# Interface changes in a nanobody designed against a LamG domain-containing protein

Target, a LamG domain-containing protein: MEFWVKKDKIQWNDGLIEVLVNLTSKNKNGSIFIVKDSDNKLKFFHVLLGKGRTNVELDVSDLSSSETHHIAATWSVSKKETALYIDGGKKIAKSKIKY

Starting binder, a nanobody (VHH) of 118 residues: QVQLQESGGGLVQAGGSLRLSCAASAAIFILYEHGWYRQAPGKERAAAAAAYGDGGTSAADSVKGRFTISRDNAKNTVYLQMNSLKPEDTAVYYCAAGNWGGSTYRYWGQGTQVTVSS

This is the structural model for those sequences.
């Protein structure tokens, strides 16, 4: 999935959680989140509530809030990999999927 | 904004029971581990119970067998069931939330007073 965070919409370094994407199942057993977390990292979560989760994260404390940024998040079942991309790959993180 | 809010405190006689509630935002409830802490007058804040991301729980030795932490996933609410209360359980009780496996909890409620009379 991908989207733009327009200038002045978010503070990347304020130490507060900001939810960008929340796709939670009706019974809350499974969730997908993209958040700017309180540690000033952008995080992409796949959550099985009460069982486990997998995530990938990037430090975003140095991003300018006065600029528009592009966010891409991917997951591959075949590669068992999740990834975050900022601004066309200026920042990249990848992690193994572990449920 | 308020991310965690306690309720259910009050005055109770020794031997009684009380259930504390902690309403959380959806993100905090789902993404974080949760715990209950308490602070008696003149003492440092101490852990009472915790609920971990894998579904496990723990309780401090001083309350083990008497206090139970649980969740209501439909209401994004964490509970502390307190049974067989003693005067030494008198404290302000705080709910808290933090990252899985973290050493400290990032989010804290305002606290709710529990008073146990003899």
């Amino acid at each position: 999935m991908e989207f733009w965070v327009k200038k002045d919409k978010i503070q990347w370094n304020d130490g507060l959680i900001e939810v960008l994407v929340n796709l939670t199942s009706k019974n809350k057993n499974g969730s997908i989140f993209i958040v700017k977390d309180s540690d000033n990292k952008l995080k992409f979560f796949h959550v099985l509530l009460g069982k486990g989760r997998t995530n990938v994260e990037l430090d975003v404390s140095d991003l300018s809030s006065s600029e528009t940024h592009h966010i891409a998040a991917t997951w591959s079942v075949s590669k068992k990999e999740t990834a975050l991309y900022i601004d066309g790959g200026k920042k990249i993180a990848k992690s193994k999927i572990k449920y | 904004q308020v991310q965690l809010q306690e309720s259910g405190g009050g005055l109770v006689q020794a031997g009684g029971s009380l259930r504390l509630s902690c309403a959380a935002s959806a993100a905090i409830f789902i993404l974080y581990e949760h715990g209950w802490y308490r602070q008696a007058p003149g003492k440092e804040r101490a852990a009472a119970a915790a609920a971990y991301g894998d579904g496990g729980t723990s309780a401090a030795d001083s309350v083990k067998g008497r206090f139970t932490i649980s969740r209501d996933n439909a209401k994004n609410t964490v509970y502390l069931q307190m049974n067989s209360l003693k005067p030494e359980d008198t404290a302000v009780y705080y709910c808290a939330a933090g990252n899985w496996g973290g050493s400290t909890y990032r989010y804290w409620g305002q606290g709710t007073q529990v008073t146990v009379s003899s």

The target site combines nonpolar strand residues (I17, F33, V35, F45 and V47) with charged strand residues (D37, K43 and R53) and loops bearing K28, S38 and L49. The binder initially engages it through CDR1 (I28, I30, L31 and Y32), CDR3 (W100, R106 and Y107) and the framework (N73 and N76).

All structures and binding effects here are computational predictions, and none is an experimental measurement. Numbering is sequential along each chain rather than by an antibody scheme, and residues belong to the binder unless assigned to the target. Each variant is built on and compared with the incumbent, the best design so far.

## F29H/N99Y

Against the incumbent, the F29H/N99Y variant is predicted to bind far more weakly. F29 in CDR1 only grazes target L49, while N99 in CDR3 lies at the fringe of target D37, D39 and K43. The variant cannot be placed reliably, so its contacts are unknown. A bulky tyrosine may crowd that charged patch, or histidine may support CDR1 less well than phenylalanine. The starting design stays.

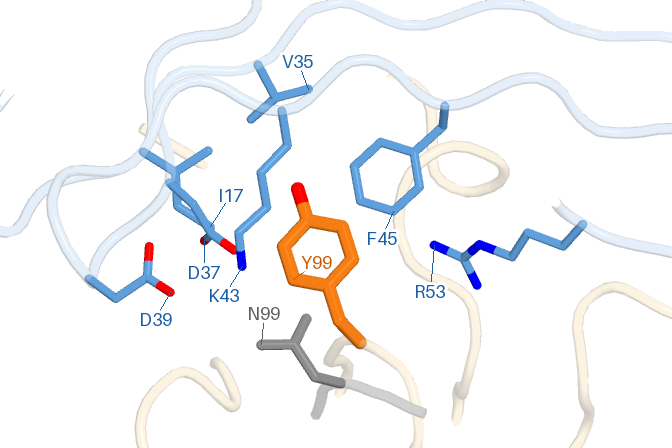
N99Y near target D37, D39 and K43, with the old side chain in gray, the new one in orange and target residues in blue. The close-ups each come from a single predicted structure, whose polar contacts are dashed; some don't hold up in repeat predictions, and the text doesn't count them.

## A27N/G55F

The A27N/G55F variant should bind the target far less avidly than the incumbent, and it is dropped. A27 in CDR1 lightly touches target I17, V19 and F33, and G55 in CDR2 skims target G50. No dependable binding geometry emerges afterward. Asparagine may be too polar for its hydrophobic surroundings, and phenylalanine may need room that glycine does not.

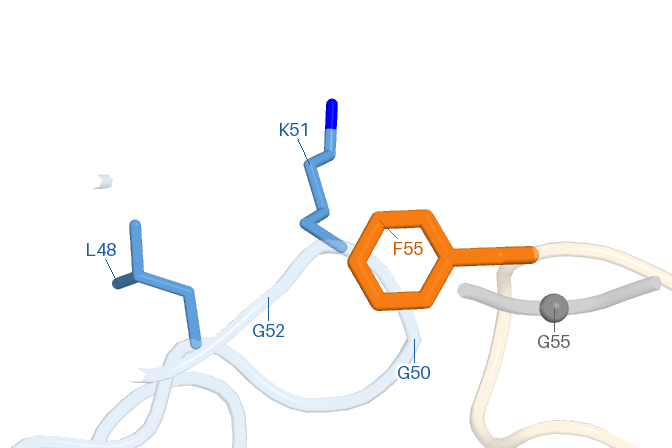
G55F, overlaid on the incumbent's pose, beside target L48, G50, K51 and G52.

## F29K/W100Y

The predicted effect of F29K/W100Y on binding is strongly detrimental. F29 has marginal contact with target L49, whereas W100 in CDR3 rests against target G52 and R53. The variant's position is uncertain. Because F29 offers the target so little, any harm from lysine could be indirect, through the shape of CDR1, although the smaller ring at position 100 may also matter. Neither change is kept.

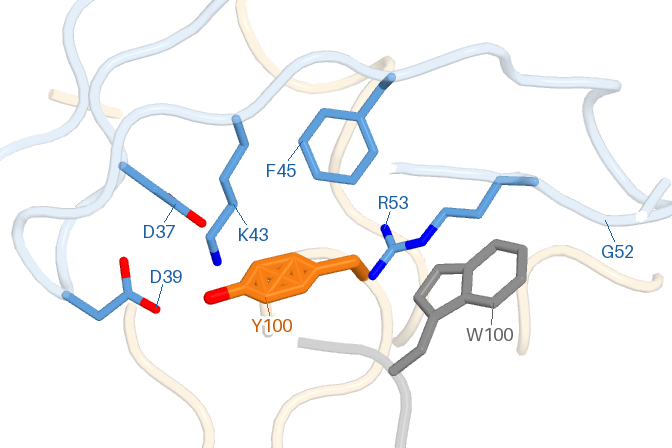
W100Y, superposed on the incumbent's pose, with target F45, G52 and R53.

## I30S/Y107T

Relative to the incumbent, I30S/Y107T gives much weaker computed binding. I30 lies against target F33 and V47. Y107 contacts target I17 and S38 and hydrogen-bonds to the backbone of the former. Serine and threonine are short and polar, so they probably cannot cover the same surfaces, though the variant's model is too uncertain to show this. The incumbent stands.

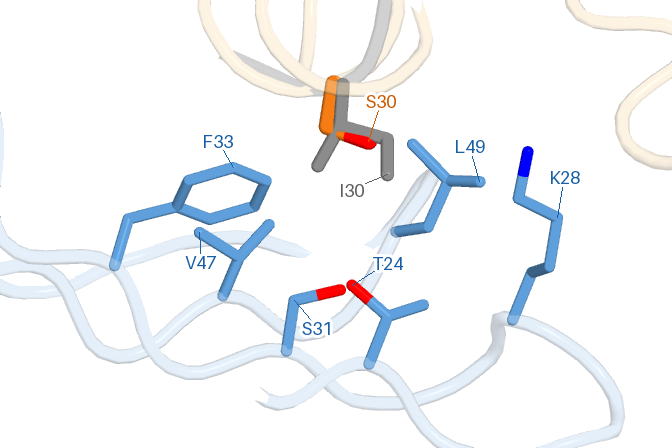
I30S, laid onto the incumbent's pose, among target K28, F33, V47 and L49.

## Y32F/N99G

The Y32F/N99G variant is expected to bind far less avidly than the incumbent. Y32 touches and hydrogen-bonds to target D37, which N99 only brushes. Phenylalanine lacks the hydroxyl that can donate to a carboxylate, and glycine may loosen CDR3. Either could explain why the variant has no well-defined placement, and both changes are discarded.

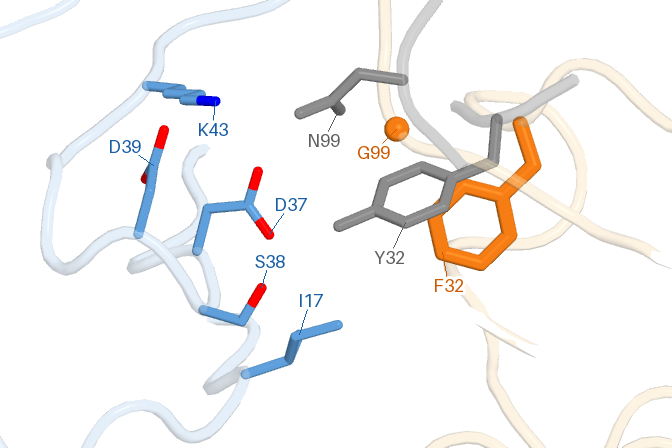
Y32F/N99G with target D37, S38, D39 and K43.

## Y32F/Y107R

The modelled effect of Y32F/Y107R is a large loss of binding. In the incumbent, which is retained, these tyrosines hydrogen-bond to target D37 and the target I17 backbone, respectively. New contacts cannot be assigned. Arginine might seem suited to an acidic neighborhood, but it replaces a ring that lies against target I17 and S38, while position 32 loses its donor.

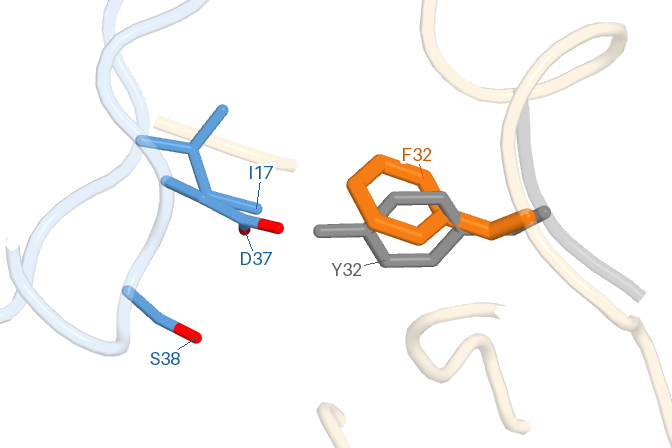
Y32F beside target I17, D37 and S38.

## Y32R/Y107F

Compared with the incumbent, Y32R/Y107F is predicted to bind far more weakly and is set aside. Arginine could in principle pair with target D37 in place of the Y32 hydrogen bond, but no credible complex supports that. Phenylalanine preserves a ring for target I17 and S38 while giving up the hydroxyl. This region may need ring and donor together, as tyrosine provides them.

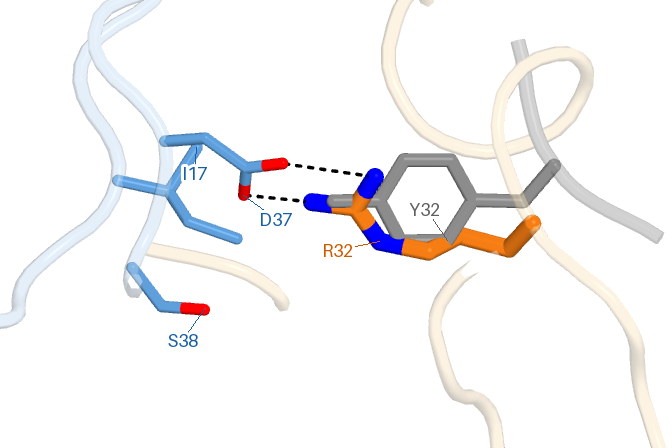
Y32R with target I17, D37 and S38.

## I30L/W100Y

The I30L/W100Y variant should bind much less avidly than the incumbent. Both changes are conservative, yet the binder's orientation becomes unresolved. Leucine branches differently from isoleucine and may fit target F33 and V47 less closely, while tyrosine offers target G52 and R53 less surface than tryptophan. The effects cannot be separated, and neither change is carried forward.

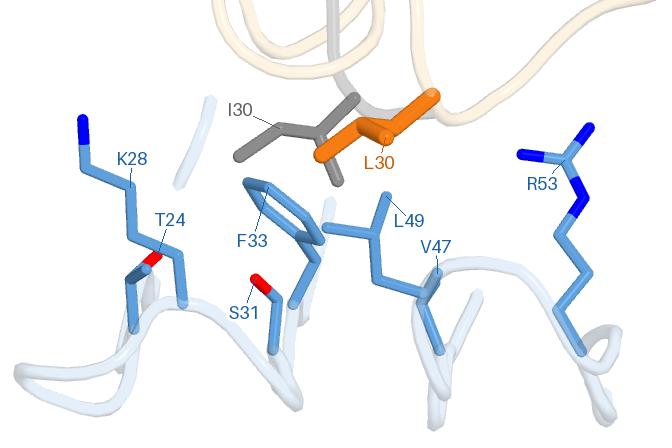
I30L among target K28, F33, V47 and L49.

## W100L/T104S

The predicted effect of W100L/T104S on binding is favorable, and this variant becomes the incumbent. L100 gives up the tryptophan's packing against target G52 and R53, and position 104, also in CDR3, has no persistent target contact before or after.

The gains appear elsewhere. Framework Q1 now meets target L16 and hydrogen-bonds to the target I17 backbone, while I28 loses its packing against target I17. Y32 shifts its packing from target D37 to target F45, a more natural partner for a ring. The changes may let the binder settle differently, and the tryptophan's contacts appear dispensable.

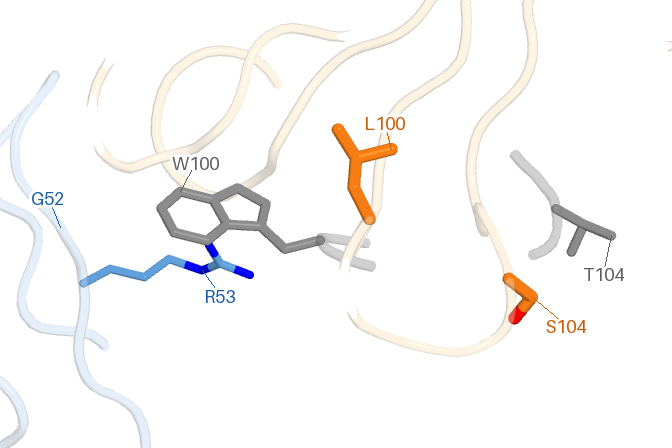
W100L/T104S with target G52 and R53.

## I30L/L31Q/Y32Q

Set against the new incumbent, I30L/L31Q/Y32Q has far weaker predicted binding and is not adopted. I30 contacts target K28, F33 and V47. L31 covers target F33, V35 and F45, and its backbone hydrogen-bonds to target R53. Y32 leans on target F45 and hydrogen-bonds to target D37 and K43. The variant yields no trustworthy arrangement, plausibly because flexible, polar glutamines are poor cover for these hydrophobic strands.

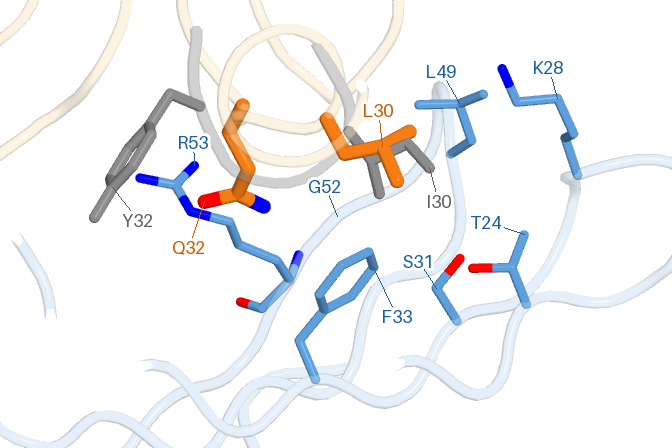
Y32Q and I30L, overlaid on the incumbent's pose, with target K28, F33, L49 and R53.

## Y32W/G53Q

The Y32W/G53Q variant is expected to bind far less avidly than the incumbent. Tryptophan is larger than Y32 and lacks its hydroxyl for target D37 and K43. G53 in CDR2 forms a main-chain hydrogen bond with the backbone of target K51, a close approach that glutamine could hinder. With the variant's placement undetermined, both explanations are tentative. The incumbent is unchanged.

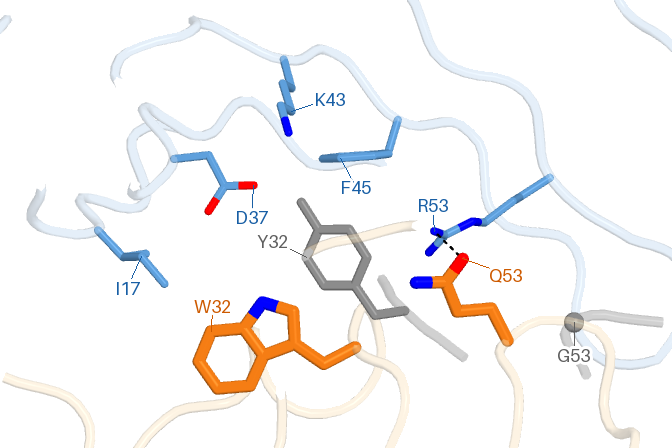
Y32W/G53Q near target D37, K43, F45 and R53.

## R106Y/Y107F

The computed effect of R106Y/Y107F on binding is severely detrimental, so neither change is kept. R106 lies against target S38 and D39. Y107 contacts target I17 and S38 and, in this incumbent, hydrogen-bonds to target D37 and S38. The variant's contacts cannot be read with confidence, but removing a positive charge and the hydroxyl at position 107 probably leaves a poorer match to this acidic patch.

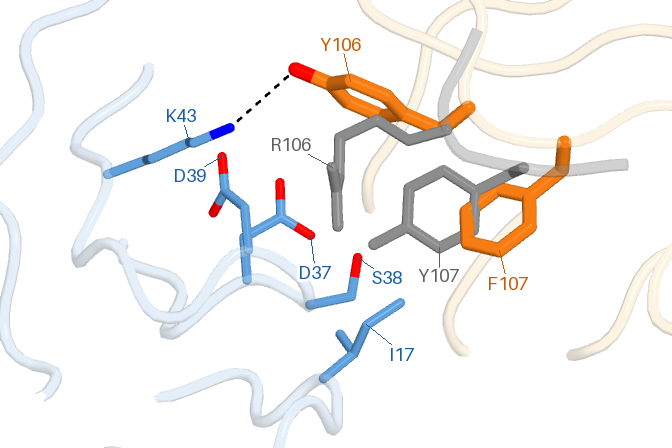
R106Y/Y107F beside target I17, D37, S38 and D39.

## E33D/S103T/Y105R

Versus the incumbent, E33D/S103T/Y105R is predicted to bind more tightly, and all three changes are carried forward. In CDR1, E33 scarcely touches target R53, whereas the shorter D33 forms a salt bridge with it. In CDR3, R105 reaches target S38 where Y105 has no lasting contact, and position 103 remains without one. The G53 backbone gains a hydrogen bond to that of target G50, and R106 loses its packing against target D39.

Aspartate seems to position the same charge better, and arginine may suit the acidic surroundings of target S38. The gain cannot be assigned to any one change.

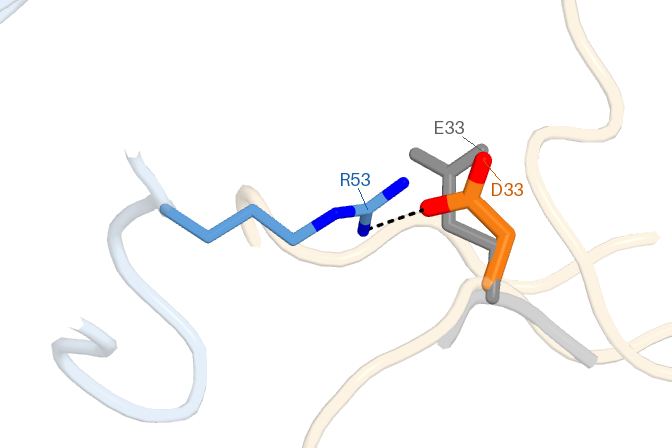
E33D with target R53.

## S58T/G101S

The S58T/G101S variant should bind the target more avidly than the incumbent, which it replaces. Neither position 58 in CDR2 nor position 101 in CDR3 holds a steady target contact before or after. Elsewhere, R105 gains a hydrogen bond to the target S38 backbone, and Y107 adds packing against target D37. Replacing glycine may steady CDR3, but direct contacts at the changed positions do not explain the result.

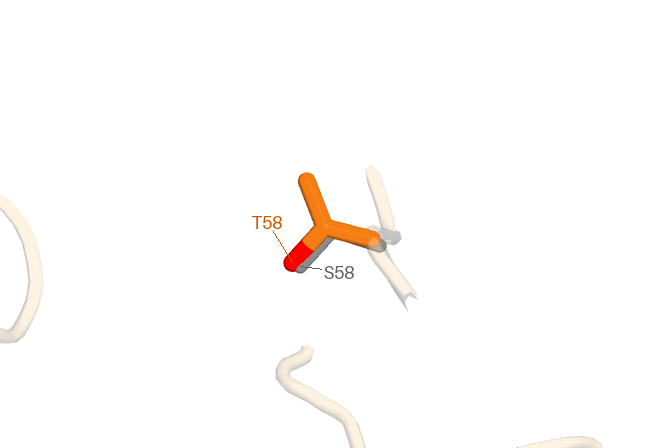
S58T, with no target residue close enough to be drawn.

## I30R/G98P

The predicted effect of I30R/G98P on binding is highly unfavorable. I30 sits against target K28, F33 and V47, while G98 in CDR3 just reaches target R53. No reliable complex is obtained. Arginine would bring a positive charge to a nonpolar patch beside a lysine, and proline could distort the CDR3 backbone. Both changes are dropped.

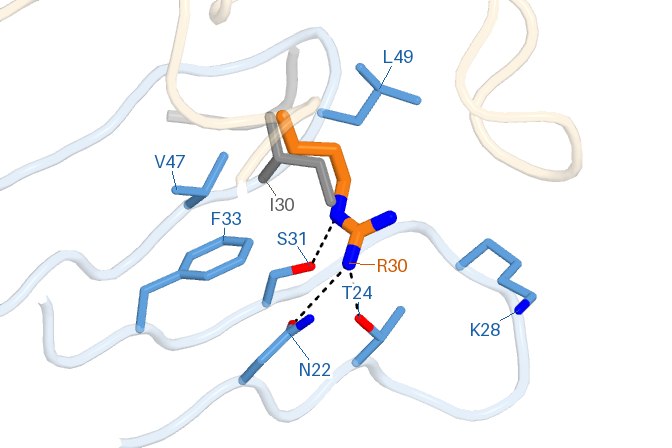
I30R among target K28, F33, V47 and L49.

## I30R/G53V

Next to the incumbent, I30R/G53V shows far weaker modelled binding and is rejected. R30 abandons the isoleucine's packing against target K28, F33 and V47, instead touching target L49 and hydrogen-bonding to the target K28 backbone. V53 rests against target G52 and R53, but its backbone pairs with target G50, whereas glycine pairs with target K51 and G52.

G55 also loses its backbone bond to target G50, and N73 and N76 lose their hydrogen bonds to target K28. The new contacts apparently fail to repay the lost hydrophobic fit and displaced hydrogen bonds.

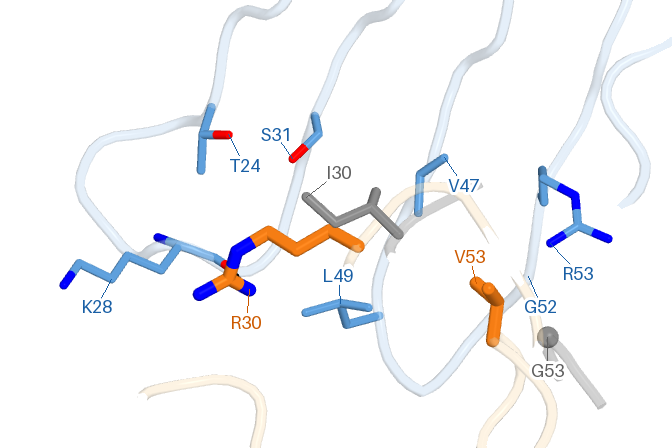
I30R/G53V with target K28, V47, L49, G52 and R53.

## Y32F/G53V

The Y32F/G53V variant should bind far less avidly than the incumbent, which stays. F32 contacts target I17, giving up the tyrosine's hydrogen bonds to target D37 and K43 and its packing against target F45. V53 again touches target G52 and R53 and moves its backbone pairing to target G50, which G55 relinquishes. L31 loses its packing against target V35, as does N73 against target L49. The same CDR2 shift alongside a different partner change suggests that valine causes it, though its share of the penalty is unknown.

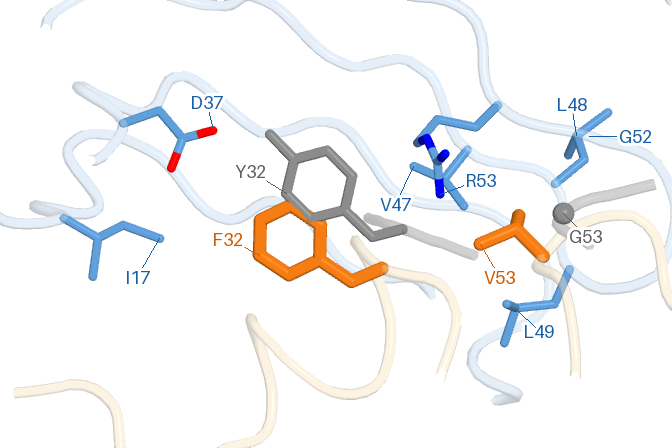
G53V and Y32F with target I17, D37, L49, G52 and R53.

## I28T/G53V

The computed effect of I28T/G53V is a steep drop in binding. I28 has only glancing contact with target I17 in the incumbent, whereas G53 pairs with the backbone of target K51 and G52. The variant cannot be positioned with confidence. Valine may again disturb that pairing, although a cost from polar threonine in CDR1 is not excluded. Neither change is retained.

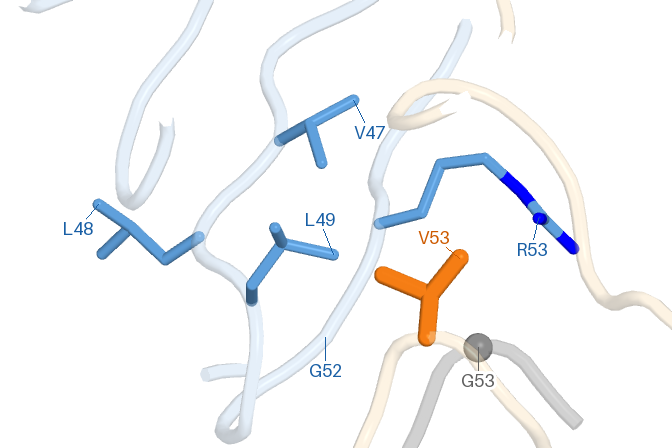
G53V near target V47, L48, L49, G52 and R53.

## I30R/G56S/G98P

Against the incumbent, I30R/G56S/G98P is predicted to bind far more weakly and is discarded. G56 in CDR2 has no stable target contact, and adding serine there does not rescue I30R/G98P, as the binding geometry is again unresolved. Loss of the I30 packing against target K28, F33 and V47, or proline strain near target R53, remains a plausible cause.

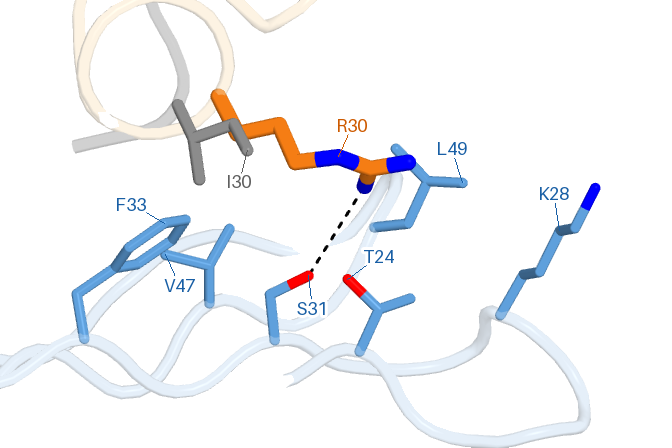
I30R beside target T24, K28, F33 and V47.

## The resulting design

The best design carries E33D/S58T/W100L/G101S/S103T/T104S/Y105R. Its interface is confidently modelled, and it is predicted to bind far better than the starting nanobody.

Final sequence: QVQLQESGGGLVQAGGSLRLSCAASAAIFILYDHGWYRQAPGKERAAAAAAYGDGGTTAADSVKGRFTISRDNAKNTVYLQMNSLKPEDTAVYYCAAGNLSGTSRRYWGQGTQVTVSS

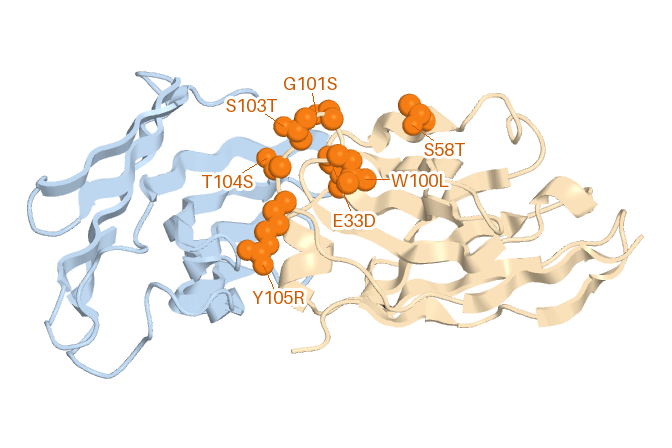
The whole final complex, with the target in pale blue, the binder in pale orange and side chains that differ from the start as orange spheres.

## What this target wants from a binder

Every variant combines changes, so preferences at single positions are inferences. The predictions favor a hydrophobic CDR1 center, with I30 against target F33 and V47 and L31 against target F33, V35 and F45. Beside it they favor tyrosines, which both pack and hydrogen-bond: Y32 with target D37, K43 and F45, and Y107 with target I17, D37 and S38.

Around this center they favor a short acidic side chain at position 33 for target R53, and arginines at 105 and 106 near the target S38 loop. Glycines at 53 and 55 suit backbone pairing with target G50, K51 and G52. The framework also takes part, with Q1 and Q3 at the target L16–I17 strand and N73 and N76 at target K28. Position 100 need not be aromatic, and modest changes outside the direct contacts can accompany a better fit elsewhere.

The predictions disfavor variants that put polar or charged residues at 30 or 31, exchange I30 even for leucine, replace either interface tyrosine, or add bulk at 53 or 55. They also argue for caution at 29, 98 and 99, which touch the target only lightly but may help shape the binding loops.